# Fitting a nanobody to a bacterial transcriptional regulator

A binder at this site must cover aromatic rings and small alanines while negotiating the acidic side chains around them. The target, a bacterial transcriptional regulator, presents this mixture on its helices and N-terminal tail.

Target sequence: MPTRDYKTSLYEELQDPEFAVAYLNAALEEGSQDVFLLHLRDVAEAWGGMGKLAGETHLAREALYRMLGENGNPQLSSLDKILQALGLRLAVSQGSSV

Starting nanobody: QVQLQESGGGLVQAGGSLRLSCKASGISSRLDLMTWYRQAPGKERELVALIISEDGPHTVDSVKGRFTISRDNVQNTVYLEMNNLKPEDTAVYYCNALSRSAQGAYWGQGTQVTVSS

This is the structural model for those sequences.
């Protein structure tokens, strides 16, 4: 038996911005687009919900669910708007030695 | 029945190393996120590191370069390799696991790490 419900536990941890950033960056490190979009949807829902995000980005709520869904492929401009509305930004770092 | 058991804690001198383990037993479902937290006396529990797969680790800035998280999916075990330990790393270290398919979150009971100067 689980100690706690999965979604309740995850959303509580996601209220900590450091956890949310770690959660997203771990998905980027893993490299799967589907995993990253799932994690971003989790953060968006934990931080006020998709309706709030739609209002702040001026994107349709249905479009946000589709972009961050299982087969989503948001344009870079849409992803940037979503991240900025969450108080986040994309950054580029130097890779390992080549 | 799912149980998480931490091990590998102990007393070590500053500059030393420890390897913590968290073994999950009784799980037939995939563990999607495994996390190490720590809590020092009189302080709030804080994130140390998390991992979503063998290739998706992340450590917080205060331990970056000193701690490494990894996992073995065959044995359902997550590790925290701690190097160049400092007295401020003294805490109880807790393992947490989340499974989407089991819809559950699980906690271990913790393992004490004490770093003497």
């Amino acid at each position: 038996m689980p100690t706690r419900d999965y979604k309740t536990s995850l959303y509580e941890e996601l209220q900590d911005p450091e956890f949310a950033v770690a959660y997203l960056n771990a998905a980027l490190e893993e490299g799967s687009q589907d995993v990253f979009l799932l994690h971003l949807r989790d953060v968006a829902e934990a931080w006020g919900g998709m309706g709030k995000l739609a209002g702040e980005t001026h994107l349709a709520r249905e479009a946000l669910y589709r972009m961050l869904g299982e087969n989503g492929n948001p344009q870079l401009s849409s992803l940037d708007k979503i991240l900025q509305a969450l108080g986040l930004r994309l950054a580029v770092s130097q890779g390992s030695s080549v | 029945q799912v149980q998480l058991q931490e091990s590998g804690g102990g007393l070590v001198q500053a500059g030393g190393s420890l390897r913590l383990s968290c073994k999950a037993s009784g799980i037939s479902s995939r563990l999607d996120l495994m996390t190490w937290y720590r809590q020092a006396p009189g302080k709030e529990r804080e994130l140390v590191a998390l991992i979503i797969s063998e290739d998706g680790p992340h450590t917080v800035d205060s331990v970056k370069g000193r701690f490494t998280i990894s996992r073995d999916n065959v044995q359902n075990t997550v590790y925290l390799e701690m190097n160049n330990l400092k007295p401020e790393d003294t805490a109880v270290y807790y393992c947490n696991a989340l499974s989407r398919s089991a819809q559950g979150a699980y906690w271990g009971q913790g393992t004490q790490v004490t770093v003497s100067s």

Every structure here is a model, and each effect on binding comes from a computed score rather than an experiment. Numbering runs sequentially along each chain, without an antibody scheme. Mutated residues belong to the nanobody, and the residues they touch belong to the target. Each variant is built on and compared with the working design, the best so far.

## The helical face around Phe19

Q: CDR2's Leu50 rests on target Phe19 and Ala22, while Gly56 grazes Ala26, Glu29 and Glu30. What follows from methionine in place of Leu50 and arginine in place of Gly56?

A: The variant scores below the starting design. Met50 also reaches Tyr23 and Ala26, and Arg56 hydrogen-bonds to Glu29's backbone. However, the nanobody's Ala105 loses a backbone bond to Thr3 and its Val60 leaves Glu18, which may outweigh those gains.

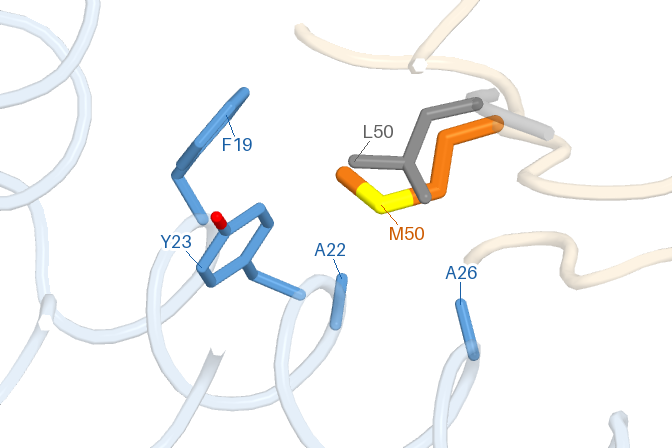
Methionine in place of Leu50 beside Phe19, Ala22, Tyr23 and Ala26, with the old side chain gray, the new orange and target residues blue. Only one of the repeated predictions is pictured each time, with dashes for its possible hydrogen bonds; some don't hold up in repeat predictions, and the text doesn't count them.

Q: CDR1's Thr35 only brushes Phe19. How does valine in place of Thr35 fare alongside glutamine in place of Leu50, another Phe19 neighbor?

A: It scores far below, with no reliable binding pose. A polar amide on this hydrophobic patch is the likelier cause.

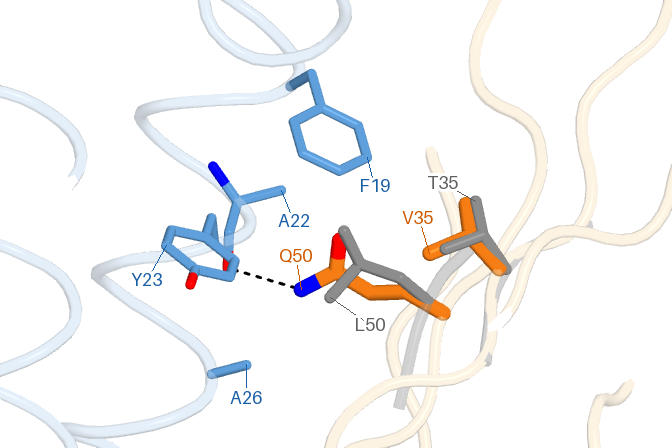
Glutamine in place of Leu50 and valine in place of Thr35, near target Phe19 and Ala22.

Q: Ile52 covers Ala26, Ala27, Glu30 and His39, and CDR3's Tyr106 touches Pro2. What about leucine in place of Ile52, phenylalanine in place of Tyr106 and, again, glutamine in place of Leu50?

A: This also falls far below, and its placement is uncertain. The shared glutamine is suspect, though the other mutations may contribute.

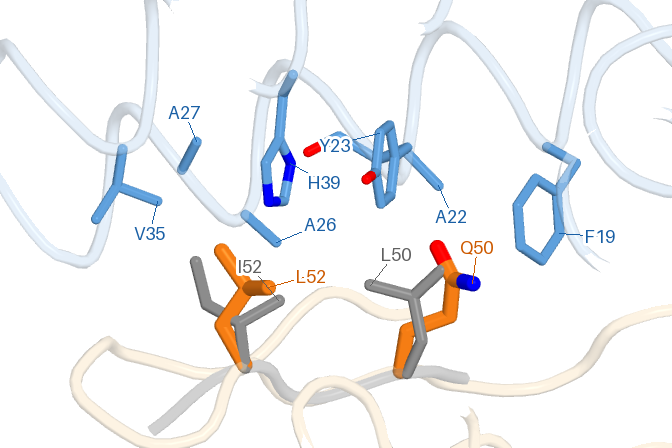
Leucine in place of Ile52 and glutamine in place of Leu50, overlaid on the earlier pose near target Phe19, Ala26 and His39.

Q: Asp55 makes a backbone hydrogen bond with Glu30. What happens with asparagine in place of Asp55 and isoleucine in place of Thr35, at the edge of Phe19?

A: The pair scores above the start and becomes the working design. Ile35 packs against Phe19, while Asn55 keeps the backbone bond and settles against Glu30. Better ring coverage and less acid repulsion may both help, despite lost hydrogen bonds from the nanobody's Arg100 to Tyr23 and its Gln103 to Tyr6.

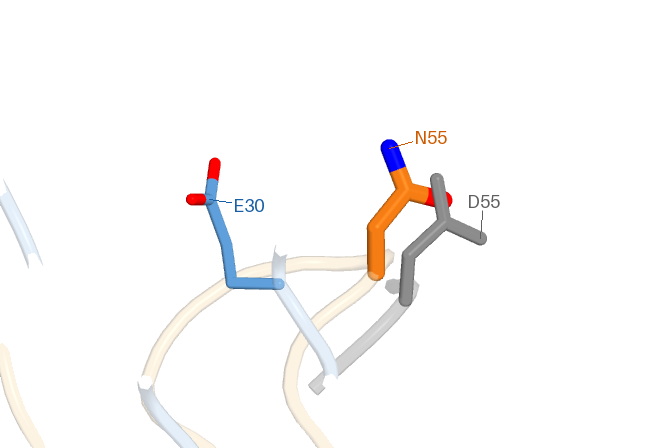
Asparagine in place of Asp55 beside target Glu30.

## The N-terminal stretch and neighboring helices

Q: In CDR3, Ser99 grazes Tyr6, Arg100 bonds to Tyr6 and pairs with Asp42, and Ala105 binds Arg4 backbone to backbone. What comes of methionine in place of Ser99, asparagine in place of Arg100 and proline in place of Ala105?

A: The score drops far below the working design's. All three new residues merely skim the target. Asparagine lacks arginine's reach and charge, and proline has no backbone NH to donate, which could explain the lost bonds.

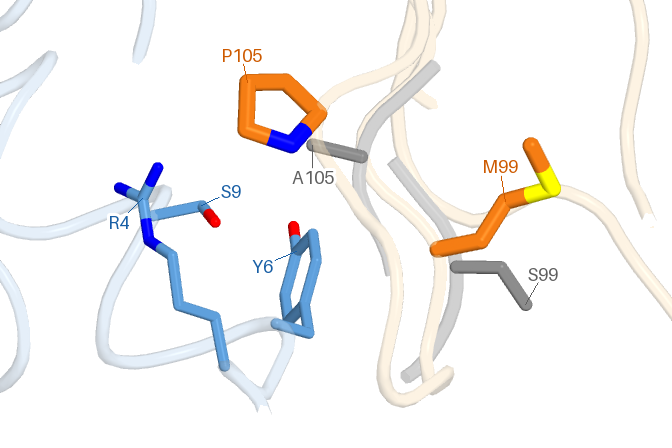
Proline in place of Ala105 and methionine in place of Ser99 near target Arg4, Tyr6 and Ser9, with the old binder overlaid on the new pose.

Q: Leu50 now touches Phe19, Ala22 and Tyr23, and Ile52 still spans Ala26 to His39. How do valine in place of Leu50 and tryptophan in place of Ile52 compare?

A: They score far below and yield no dependable pose. Valine may leave a gap, or tryptophan may crowd the helix; hydrophobicity alone seems insufficient.

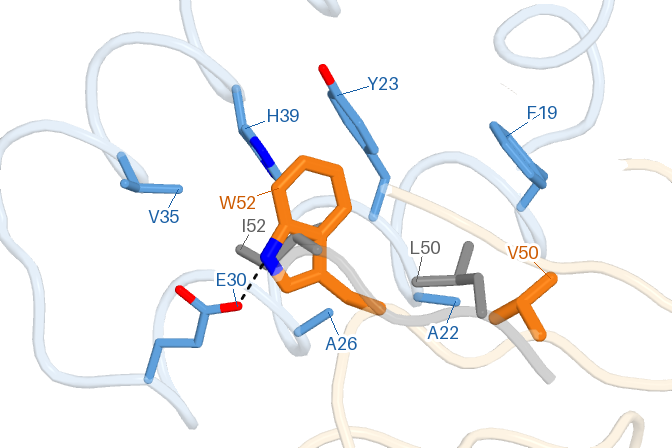
Tryptophan in place of Ile52 and valine in place of Leu50, near target Phe19, Ala26 and His39.

Q: Asn55 holds Glu30, Leu98 lies on Tyr6 and Leu10, and Gln103 skims Asp5 and Tyr6. What about arginine in place of Asn55, lysine in place of Leu98 and aspartate in place of Gln103?

A: This variant scores above the working design and replaces it. Lys98 retains leucine's packing, hydrogen-bonds to Ser9 and forms a salt bridge with Glu13. Asp103 bonds to Tyr6's backbone despite sitting near the like-charged Asp5, and Arg55 preserves the Glu30 contacts. Lysine's greasy stem and charged tip look well matched here, but its contribution is not isolated.

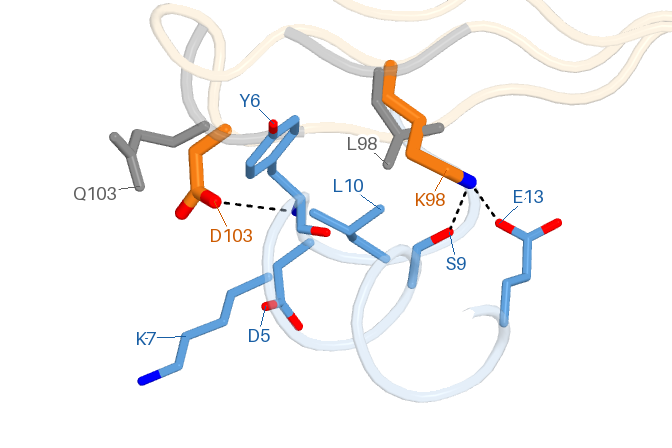
Lysine in place of Leu98 and aspartate in place of Gln103, among target Asp5, Tyr6, Ser9, Leu10 and Glu13.

## The aromatic patch and its acidic rim

Q: Ile35 leans on Phe19, and Ser53 just reaches Glu30. What is the effect of alanine in place of Ile35 with aspartate in place of Ser53?

A: The result scores below the working design. Ala35 makes no lasting contact, Asp53 brings negative charge near Glu30, and the nanobody's Lys98 loses its Ser9 bond. Lost packing and repulsion are both plausible costs.

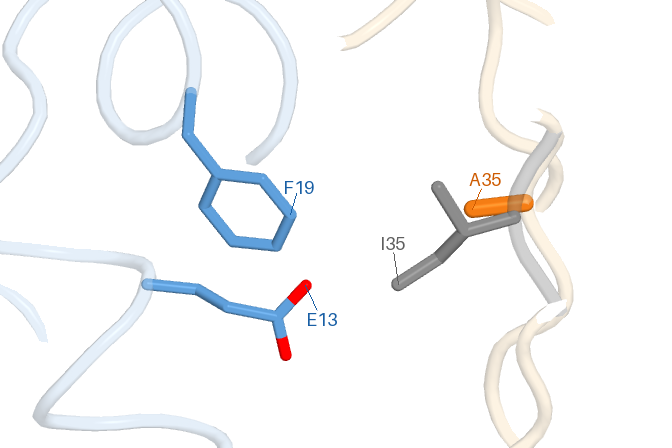
Alanine in place of Ile35 near target Glu13 and Phe19.

Q: CDR1's Asp32 grazes Tyr6, against which Arg100 now simply packs. How do valine in place of Asp32 and asparagine in place of Arg100 fare?

A: They land far below, without a trustworthy pose. Asn100 has now appeared in two low-scoring variants, suggesting that arginine's length or charge matters.

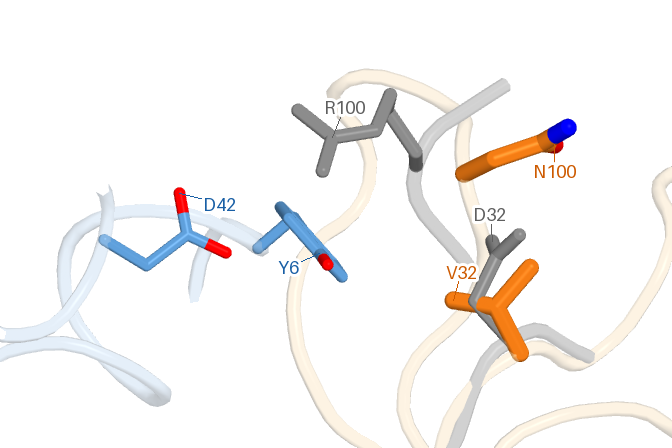
Asparagine in place of Arg100 and valine in place of Asp32, overlaid on the earlier pose near target Tyr6 and Asp42.

Q: Leu33 contacts Tyr23, and Ile35 contacts Phe19. What happens with isoleucine in place of Leu33 and valine in place of Ile35?

A: The score is about level, so the working design stays. Ile33 touches Tyr6 and Leu10 as well as Tyr23, and Val35 still meets Phe19. Valine's acceptance here points further toward glutamine as the trouble in their earlier pairing.

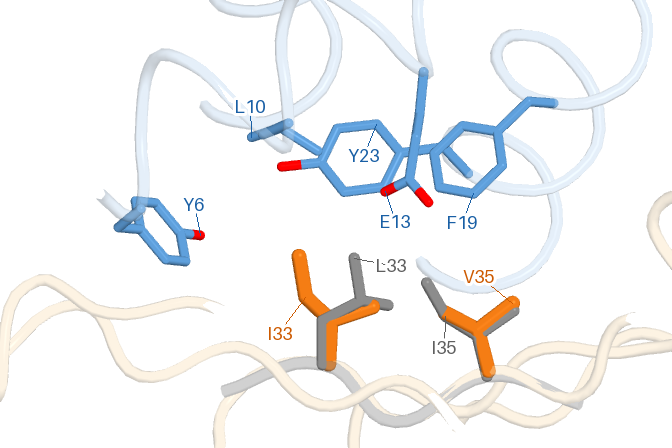
Isoleucine in place of Leu33 and valine in place of Ile35, near target Tyr6, Leu10, Phe19 and Tyr23.

Q: Leu33 sits on Tyr23, Ile52 around Ala26, and His58 along Ala22, Asn25 and Ala26. What about aspartate in place of Leu33, leucine in place of Ile52 and lysine in place of His58?

A: Together they score far below. Asp33 bonds to Tyr6 and Lys58 pairs with Glu29, but Tyr23 loses cover and Leu52 retains only Ala26. The new polar links apparently cannot repay the lost packing.

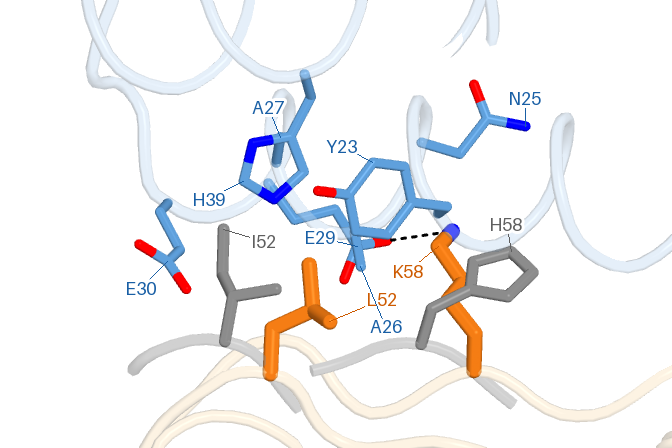
Leucine in place of Ile52 and lysine in place of His58, near target Ala26, Glu29 and His39.

## The tail and the Glu30 end of the helix

Q: Arg100 rests on Tyr6, while Tyr106 lightly touches Thr3. What follows from glutamate in place of Arg100 and leucine in place of Tyr106?

A: This pair scores far below the working design. Glu100 packs on Thr3 and Tyr6, but Leu106 loses touch, and the nanobody's Asp103 and Ala105 lose their bonds to the target backbone. Charge reversal near target Asp42 may unsettle the loop.

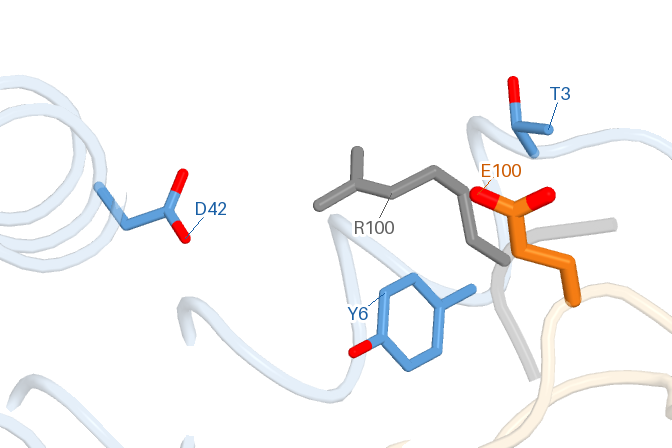
Glutamate in place of Arg100 near target Thr3, Tyr6 and Asp42.

Q: Leu50 covers the Phe19 patch, Arg55 holds Glu30, and Gly104 skims Arg4 through Tyr6. How do glycine in place of Leu50, histidine in place of Arg55 and asparagine in place of Gly104 compare?

A: Their score is far below, and no convincing pose emerges. Removing the central leucine side chain is the readiest explanation, though not a proven one.

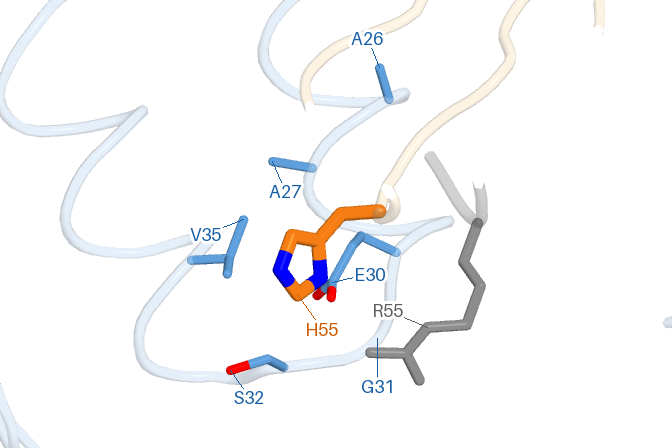
Histidine in place of Arg55, overlaid on the earlier pose near target Ala26 and Glu30.

Q: Gly56 grazes Ala26, Glu29 and Glu30, while Asp103 and Ala105 bond to the backbones of Tyr6 and Arg4. What about tyrosine in place of Gly56, lysine in place of Asp103 and leucine in place of Ala105?

A: The variant comes in far below, with its pose unresolved. Each mutation adds bulk near the target, so crowding is possible, but there are no reliable contacts to check.

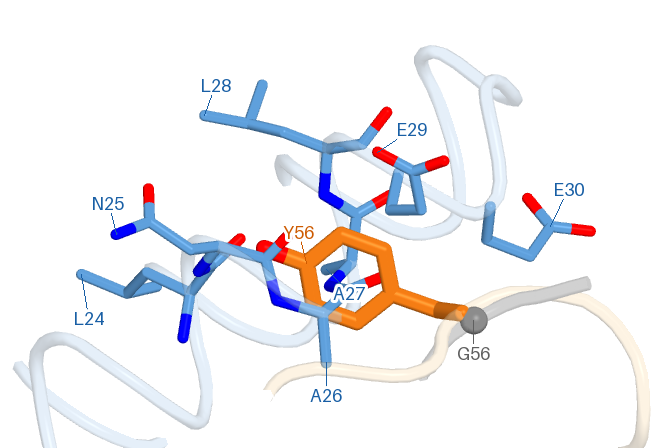
Tyrosine in place of Gly56, overlaid on the earlier pose near target Ala26, Glu29 and Glu30.

Q: Ile52 and Arg55 both touch Glu30, and Gly104 borders the tail. What comes of threonine in place of Ile52, aspartate in place of Arg55 and arginine in place of Gly104?

A: It scores about the same and is not adopted. Thr52 keeps Ala26 and hydrogen-bonds to Glu30, Asp55 disengages, and Arg104 only brushes the tail. The nanobody's Arg100 regains its Asp42 salt bridge, so gains and losses may cancel.

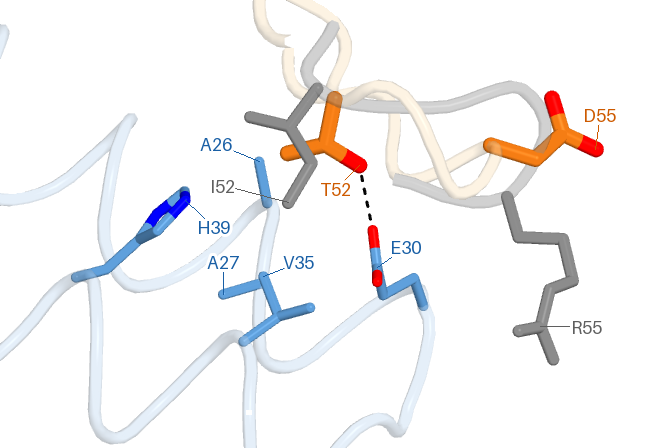
Threonine in place of Ile52 and aspartate in place of Arg55, near target Ala26, Glu30 and His39.

## Around Ala22 and Ala26

Q: Leu50 lies on Phe19, Ala22 and Tyr23, while Ser99 and Gly104 graze Tyr6. How do methionine in place of Leu50, alanine in place of Ser99 and lysine in place of Gly104 fare?

A: They score below the working design. Met50 again reaches Ala26, Lys104 meets Thr3 and Ala99 stays peripheral, while the nanobody's His58 leaves Asn25. The mostly expanded contacts do not explain the drop.

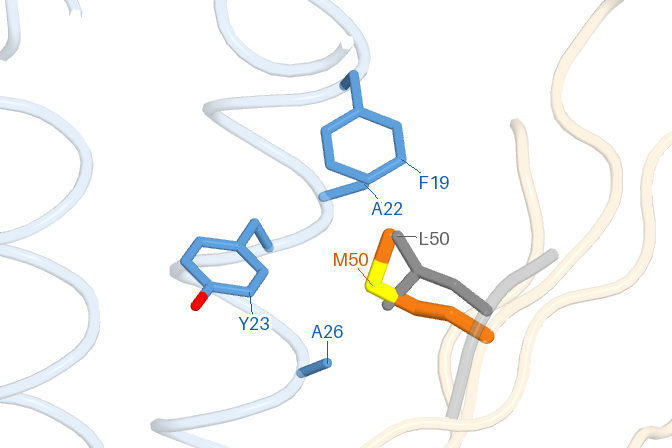
Methionine in place of Leu50 among target Phe19, Ala22, Tyr23 and Ala26.

Q: Pro57 presses on Glu29, and His58 lines Ala22, Asn25 and Ala26. What happens with alanine in place of Pro57 and asparagine in place of His58?

A: The pair scores above the working design and is kept. Asn58 preserves histidine's contacts, Ala57 eases away from Glu29, and the nanobody's Val60 packs on Glu18. Smaller residues may let the loop seat better, though the contacts offer little evidence.

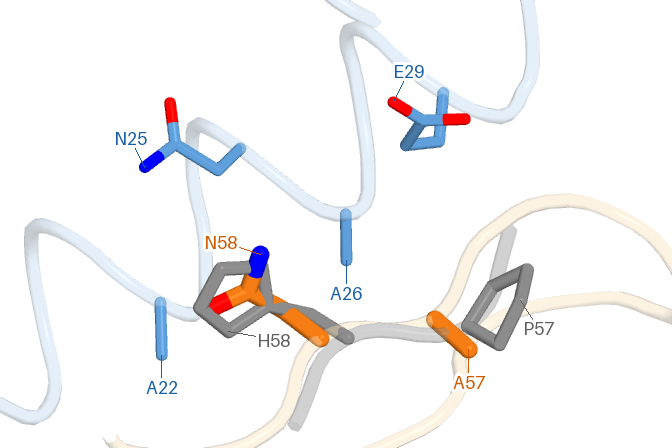
Asparagine in place of His58 and alanine in place of Pro57, beside target Ala22, Asn25, Ala26 and Glu29.

## What this target wants

That variant is the best overall, scoring far above the start with a confidently predicted interface. It carries Ile35, Arg55, Ala57, Asn58, Lys98 and Asp103.

Final nanobody: QVQLQESGGGLVQAGGSLRLSCKASGISSRLDLMIWYRQAPGKERELVALIISERGANTVDSVKGRFTISRDNVQNTVYLEMNNLKPEDTAVYYCNAKSRSADGAYWGQGTQVTVSS

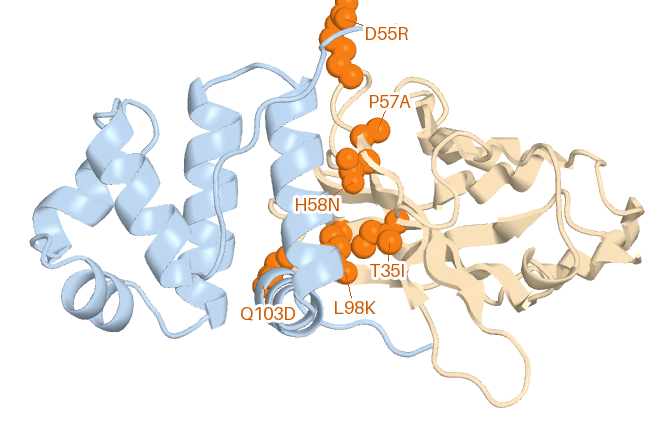
The final complex, with the target pale blue, the nanobody pale orange and side chains that differ from the start as orange spheres.

The predictions favor branched hydrophobic residues at nanobody positions 33, 35 and 50, covering target Phe19 and Tyr23. Every variant replacing Leu50 scores lower, though always with other mutations present. Ile52 suits the surface around Ala26, with threonine tolerated in one combination, and a compact Asn58 fits alongside it.

Target Glu13 is met by the nanobody's Lys98 and its unchanged framework Tyr37. In CDR3, the models favor Arg100 against Tyr6, with Asp103 and Ala105 bonding to the target's backbone.

They argue against polar or undersized residues on the aromatic patch, bulk at positions 52 and 56, aspartate at 53 near Glu30, and losing Arg100 or Ala105. Extra contacts alone do not reliably improve predicted binding.